Q: The target is nucleoid-associated protein HY866_23135, and the binder is a minibinder.
Target sequence: MSKRTRPGGGFGGPQMSGKLPNQNMLMRQFQKMQEDLAAAEEALNTETIEVSSGGGAVKIVINGHQKIQSIAIDREALDTSDEEWVTDLQDLLLAAVNQAVEQSQAFADERRQSITGGLESMLPPGMGGLF
Starting binder sequence: SIERLRRVIRELEEILRELERAGGVYREILNFIRLVIRMAKMYLEEAERAAAAAGGSLSPEEEAEVEDSIRNLEAFRDAVREYKERHRRSQ

A model of the two together, with the target as the first chain:
Amino acid sequence: MSKRTRPGGGFGGPQMSGKLPNQNMLMRQFQKMQEDLAAAEEALNTETIEVSSGGGAVKIVINGHQKIQSIAIDREALDTSDEEWVTDLQDLLLAAVNQAVEQSQAFADERRQSITGGLESMLPPGMGGLF
Amino acid sequence: SIERLRRVIRELEEILRELERAGGVYREILNFIRLVIRMAKMYLEEAERAAAAAGGSLSPEEEAEVEDSIRNLEAFRDAVREYKERHRRSQ
């Protein structure tokens, strides 16, 4: 029992003492995480991404909740003398819409993933990868 | 006190399972609770080893530290339980 006389307290060694955050830290960080997630949800309503297809012939603005805000078609980029021009435009729109939705989802996921609640600085070495 | 620490960990695990079954909870919230539970389990193992090494009981200093840790976890359990109830009502 030689280690039971060591100063500083703690089980198995002084450096392990205090690895559990105190109650104010846990509760504050949990509340902060809840607040940060709510704030991110609101911000995603107004934050937007622009995607394009056909070299800018079609541009779509979409927010972080996969809601399309605008579609712009550059009439000078369309060759309406080609009888298949409508089909070509539909293909560009499909590409732009699918890309916009995919990028919007990735943007929202990345925004939420950055929210950790502040526990990383208190973790033992090797546990930080659990977030 | 070691028994109380084990009990509060078990309660947190139960609340976590209820949140997982309910659905609609952000992954980040679940991961935070999981991390706290994992940290508490590591602490419990250290306390159990210390007690075994001392013939079944902790020193007064160790006992006070465990009591403080239990209060911390009980407060967190209550906060998570309240979160669960609010989440359930908003569904």
Every structure and every effect discussed here is a model's prediction; none has been tested at the bench. The starting design is the first incumbent. What happens with a variant carrying E28I and F76P, the first on helix 2 and the second on helix 3?

A: It is a much poorer predicted binder, so the incumbent stays. Glu28 lies against the target's Arg112, whereas Ile28 turns to Met33, Leu37, Ile115, Thr116 and Leu119. Phe76 touches the target's Leu26 and Phe30; Pro76 meets Leu26 and Met27 instead. The modelled binder also settles differently, and Ile29 loses Phe30. Losing an aromatic ring at position 76 may hurt, but this pair can't show which substitution does the damage.

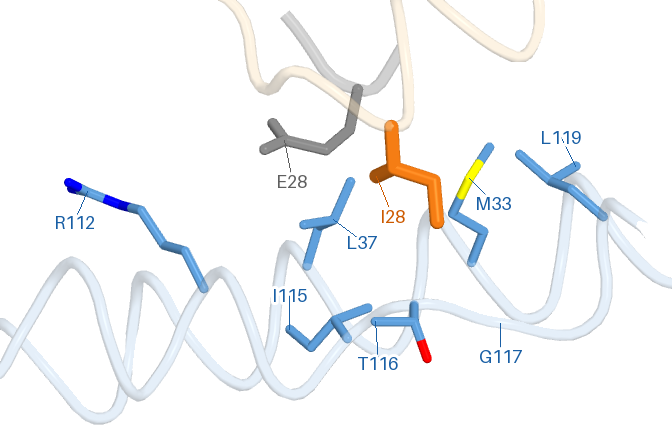
E28I with the target's Met33, Leu37, Arg112, Ile115, Thr116, Gly117 and Leu119 in blue, the old side chain in gray and the new one in orange. The close-ups each come from a single predicted structure, whose polar contacts are dashed; the discussion ignores those that don't recur across predictions.

Q: On the same incumbent, what does R38Q do in helix 2?

A: It is computed to be neutral, and the incumbent is kept. Arg38 rests on the target's Leu130, and Gln38 only grazes it. Leu130 is nonpolar and offers a charged group no partner, which may be why giving up the arginine costs so little.

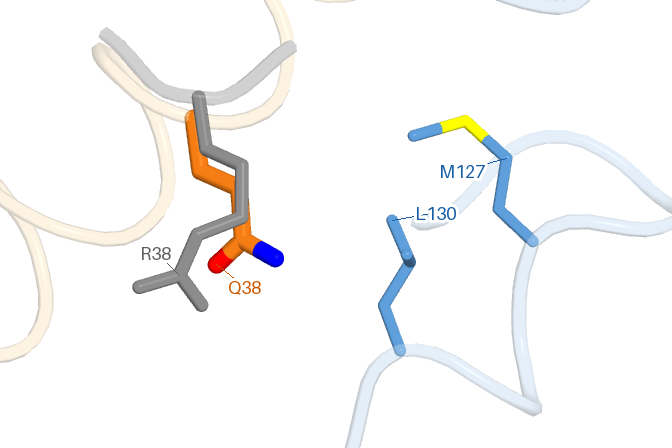
R38Q beside the target's Met127 and Leu130.

Q: Now a variant with two substitutions in helix 2, F32W and A50L?

A: This one is a poorer predicted binder, and it is set aside. Trp32 keeps all of Phe32's contacts, with the target's Gln29, Phe30, Met33 and Leu119, and adds Met122. Ala50 sits against the target's Phe11, but Leu50 moves to Met16. The pose changes too: the binder's Tyr43 loses Phe11, while Ile29 gains Gln34. Both new side chains are larger, so crowding is a plausible cause, though the two effects can't be separated.

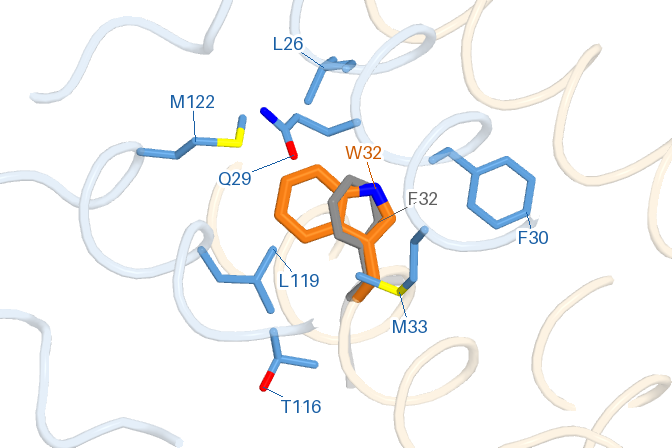
F32W with the target's Leu26, Gln29, Phe30, Met33, Thr116, Leu119 and Met122.

Q: What about F76Q alone, in helix 3?

A: F76Q is computed to be strongly unfavorable, so the incumbent holds. Phe76 packs against the target's Leu26 and Phe30; Gln76 keeps only Leu26. As the binder shifts, Phe32 loses Gln29 and Val36 loses Leu26, while Asn31 picks up Phe131 and Leu35 picks up Leu130. The likely reason is that a polar side chain is a weak substitute for an aromatic ring between two nonpolar residues.

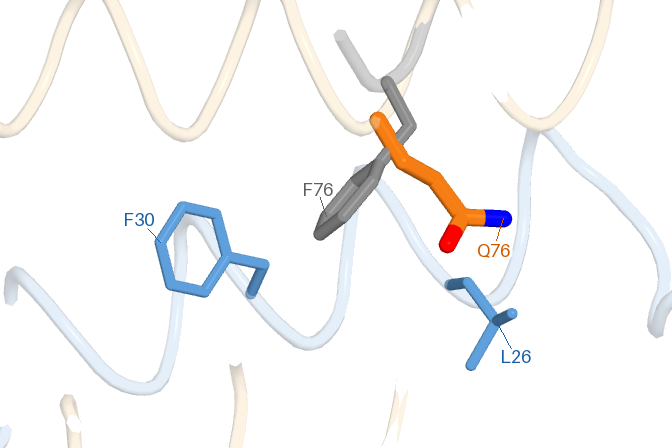
F76Q against the target's Leu26 and Phe30.

Q: And N72D, also in helix 3?

A: No real change is predicted, and the incumbent remains. Asn72 hydrogen-bonds to the backbone of the target's Pro21 and lies against Asn22. Asp72 stays on Asn22 and hydrogen-bonds to the backbone of Gln23 and Asn24 instead. Nearby, the binder's Tyr43 gains Lys19 and Leu73 gains Leu20. Asparagine and aspartate are similar in size and both polar, which may explain why one stands in for the other.

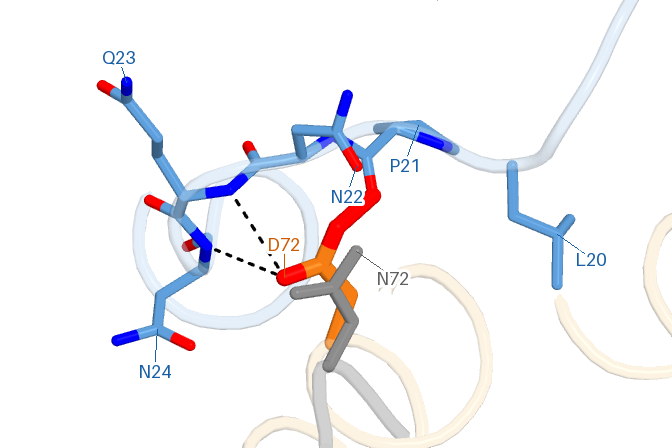
N72D facing the target's Leu20, Pro21, Asn22, Gln23 and Asn24.

Q: Does N72Y behave the same way at that position?

A: No, it is a poorer predicted binder and is not carried forward. Tyr72 loses both the hydrogen bond to the Pro21 backbone and the contact with Asn22, and rests on the target's Gln23. The pose moves, and Glu28 gains a contact with Leu37. Tyrosine is much bulkier than asparagine and makes no hydrogen bond here, which probably counts against it.

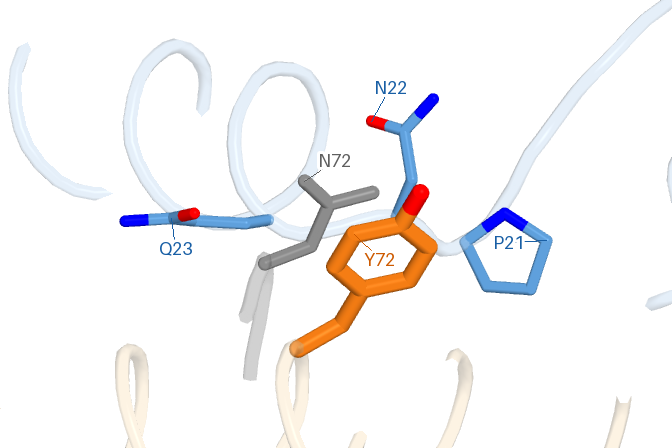
N72Y near the target's Pro21, Asn22 and Gln23.

Q: Next, E62S, near the start of helix 3?

A: E62S is computed to be neutral, leaving the incumbent in place. Glu62 forms a salt bridge with the target's Arg4; Ser62 can't, and merely brushes Phe11 in a somewhat shifted pose. The inference is that this charge pair adds little to the predicted binding.

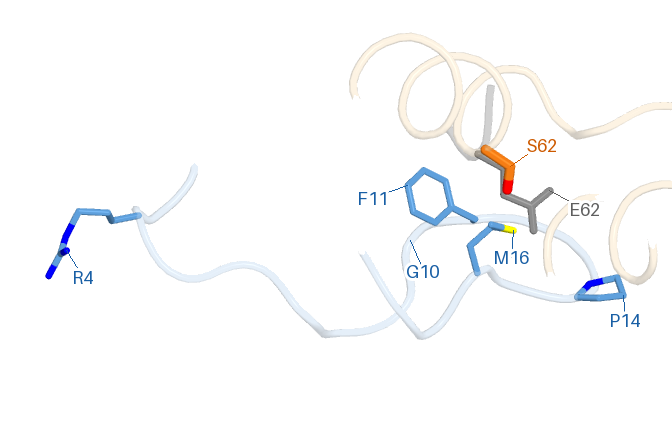
E62S with the target's Arg4, Gly10, Phe11, Pro14 and Met16.

Q: At the start of helix 2, what does R27L do?

A: It makes no clear difference to predicted binding, and the incumbent stands. Arg27 has only a slight contact with the target's Gln113, and Leu27 has no lasting contact at all. With so little touching the target beforehand, there is presumably little to lose.

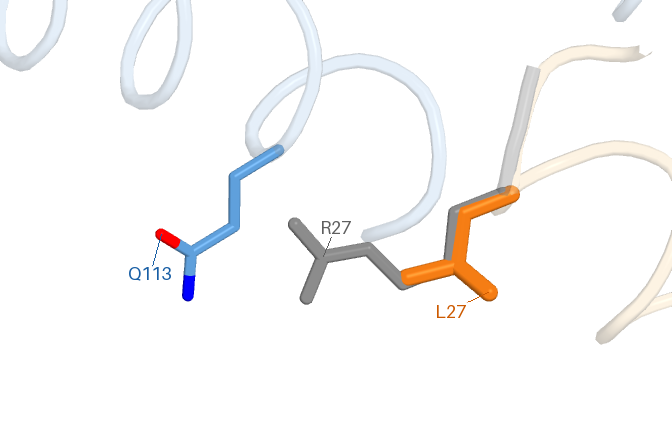
R27L and the target's Gln113.

Q: How does a variant with L58F, in a loop, and Y83R, in helix 3, compare?

A: The pair is a poorer predicted binder, so neither substitution is kept. Phe58 stays on the target's Phe11, as Leu58 does. Arg83 keeps Tyr83's contacts with Phe30 and Gln34 and adds a hydrogen bond to Gln34, but the binder's Arg86 loses its own bond to that residue. With the pose altered, Tyr26 loses its hydrogen bond to Glu41 and its contact with Arg112, while Tyr43 gains Gly18 and Leu73 gains Leu20. Swapping an aromatic ring for a charged chain beside Phe30 may contribute, but the variant doesn't isolate it.

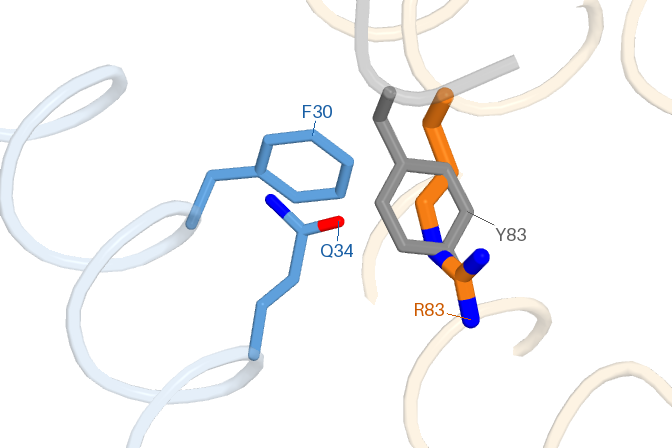
Y83R at the target's Phe30 and Gln34.

Q: And E28D together with A50W, both in helix 2?

A: That is a much poorer predicted binder, and the incumbent is retained. Asp28 leaves Arg112 and instead packs against and hydrogen-bonds to the target's Thr116. Ala50 gives up Phe11 on becoming Trp50, which lies on Arg6 while its backbone hydrogen-bonds to Arg4. The pose shifts, with Tyr43 trading Phe11 for Gly18. Tryptophan is far larger than alanine and may not fit where alanine did, but the blame can't be assigned to either substitution.

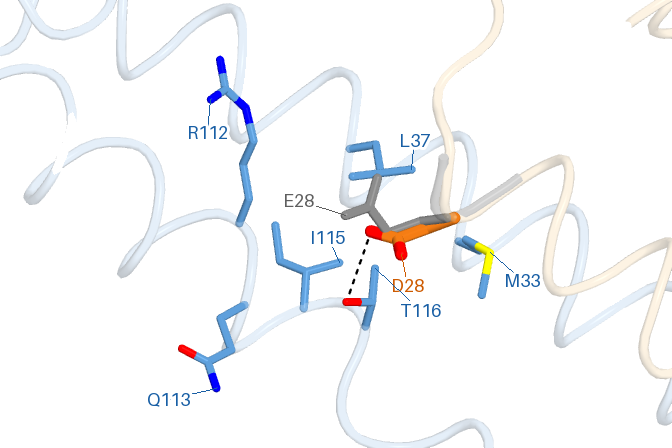
E28D with the target's Met33, Leu37, Arg112, Gln113, Ile115 and Thr116.

Q: What if F32Y in helix 2 is paired with A75S in helix 3?

A: The result is about level with the incumbent, which is therefore kept. Tyr32 holds on to the target's Gln29, Phe30, Met33 and Leu119 and adds a hydrogen bond to the backbone of Leu26. Ala75 touches Met27, whereas Ser75 hydrogen-bonds to Asn24. The pose changes somewhat. Tyrosine preserves the aromatic ring, which may be why position 32 accepts it, although the new hydrogen bonds bring no predicted gain.

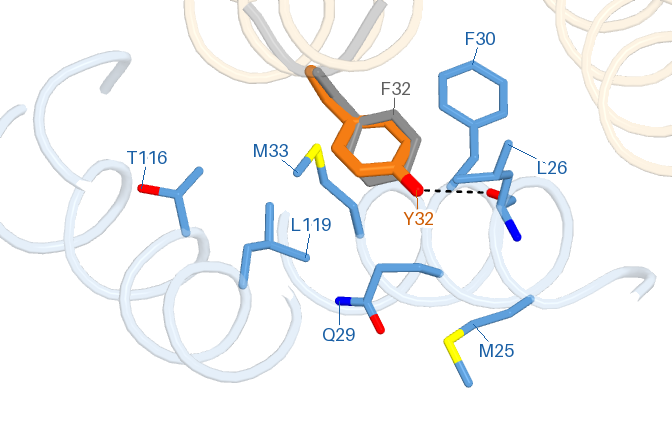
F32Y among the target's Met25, Leu26, Gln29, Phe30, Met33, Thr116 and Leu119.

Q: Returning to position 27, what does R27E do?

A: It too is computed to be neutral, and the incumbent is unchanged. Arg27's faint contact with the target's Gln113 disappears, and Glu27 finds no steady one. Elsewhere, Asn72 gains a hydrogen bond to the backbone of Asn24 and Tyr43 loses Phe11 as the pose shifts. That even a reversed charge makes no difference suggests this position matters little to the prediction.

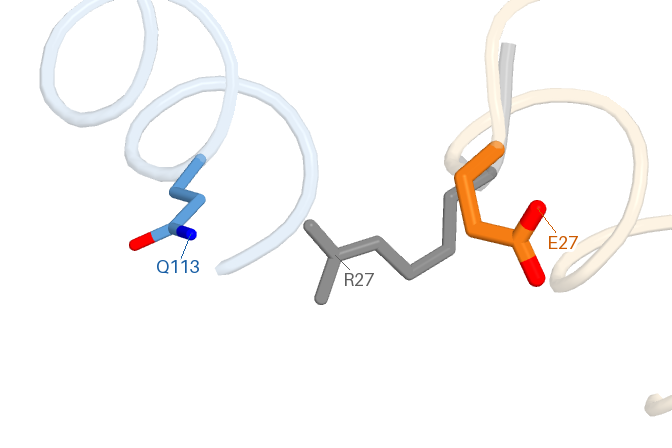
R27E and the target's Gln113.

Q: What does Y26H do, in the loop just before helix 2?

A: Y26H is computed to be favorable, and this variant becomes the new incumbent. Tyr26 packs against the target's Leu37 and Arg112 and hydrogen-bonds to Glu41. His26 keeps Leu37 and the hydrogen bond, gives up Arg112, and now packs against Glu41 as well. Histidine is smaller yet still aromatic, and it can carry a positive charge, which may suit a site beside an acidic residue.

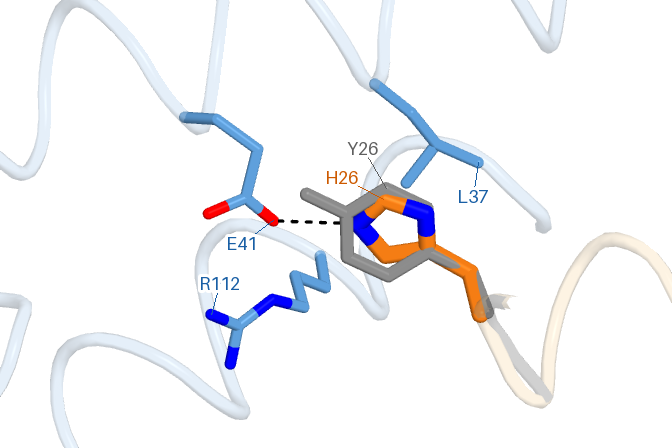
Y26H with the target's Leu37, Glu41 and Arg112.

Q: With His26 now in the incumbent, what does E46Y do in helix 2?

A: Predicted binding is essentially unchanged, so the His26 design stays. In this incumbent Glu46 touches the target's Met16; Tyr46 turns to Phe11 in a shifted pose. One contact replaces another, which may be why nothing is gained.

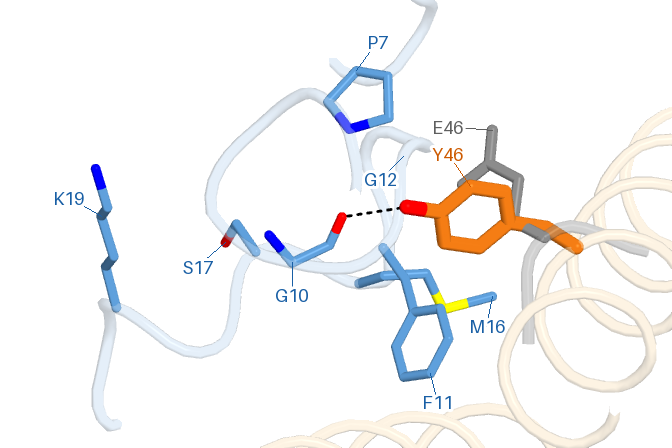
E46Y near the target's Pro7, Gly10, Phe11, Gly12, Met16, Ser17 and Lys19.

Q: On that same incumbent, how do I29L in helix 2 and N72D in helix 3 fare together?

A: Together they make a better predicted binder, and both are carried forward beside Y26H. Leu29 keeps Ile29's contacts with the target's Phe30, Met33 and Leu37 and adds Gln34. Asn72 in this incumbent hydrogen-bonds to the backbone of Asn22, Asn24 and Met25 and touches Leu26; Asp72 keeps only the bond to Asn24 and packs on Asn22. The binder's Leu73 also loses Leu26. N72D alone is neutral on the starting design, so I29L may matter more, but it is never tried alone and the two may depend on each other.

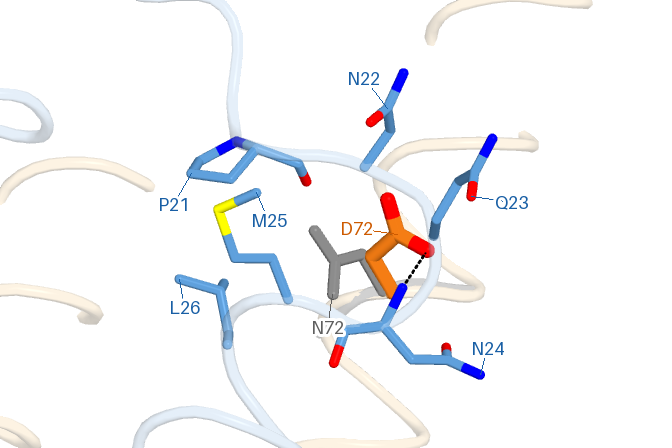
N72D with the target's Pro21, Asn22, Gln23, Asn24, Met25 and Leu26.

Q: And E62N in helix 3, on this newest incumbent?

A: It is computed to be neutral, so the incumbent keeps Glu62. Here Glu62 lies on the target's Phe11, while Asn62 packs on Met16 and hydrogen-bonds to the backbone of Pro14 and Met16. Met39 gains Met127, Tyr43 gains Gly18 and Glu46 gains Ser17, but Ala50 and Val66 both lose Phe11. Those gains and losses may roughly cancel.

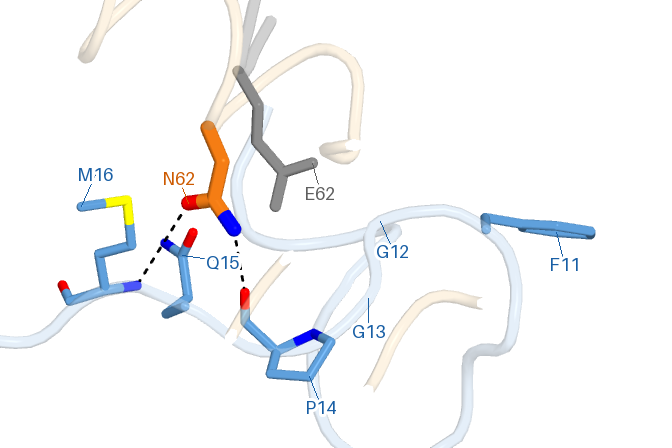
E62N around the target's Phe11, Gly12, Gly13, Pro14, Gln15 and Met16.

Q: Which design is the overall best, then?

A: It is the starting design with Y26H, I29L and N72D, a better predicted binder than the start.
Final binder sequence: SIERLRRVIRELEEILRELERAGGVHRELLNFIRLVIRMAKMYLEEAERAAAAAGGSLSPEEEAEVEDSIRDLEAFRDAVREYKERHRRSQ

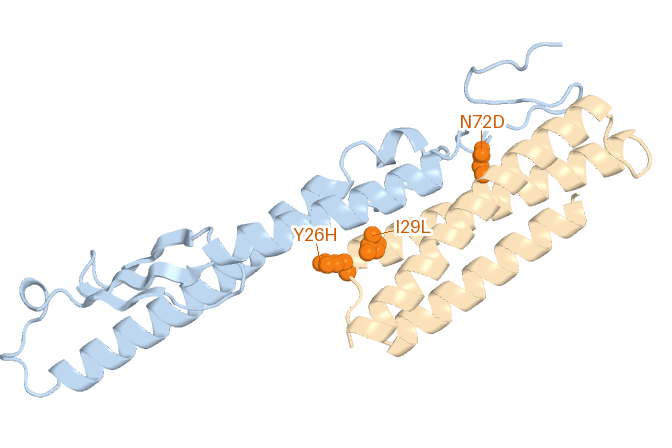
The whole final complex, with the target in pale blue, the binder in pale orange and the side chains that differ from the start as orange spheres.

Q: What does this target want from a binder?

A: The predictions favor two helices presenting a nonpolar, partly aromatic face. On the binder, Leu29, Phe32, Val36, Phe76, Val80 and Tyr83 gather around the target's Leu26, Phe30, Met33 and Leu37, while Tyr43, Ala47, Ala50 and Val66 meet Phe11. Phe76 has the clearest support: glutamine there is strongly unfavorable by itself, and proline appears in a much poorer pair. Position 32 seems to need an aromatic ring; tyrosine is tolerated alongside A75S, while tryptophan appears only in a poorer pair.

At the edges, polarity and size matter more. Position 26 favors histidine, near Glu41. Position 72 favors a small polar side chain, asparagine or aspartate, that can reach the target's backbone around Asn24; tyrosine is poorer. Leucine at 29 is promising but unproven alone. Large side chains at 50 and replacements for Glu28 or Tyr83 are best treated with caution, since they appear only in poorer pairs. Positions 27, 38, 46 and 62 tolerate the changes tried, so they look like poor places to seek predicted gains and freer ones to adjust for other reasons.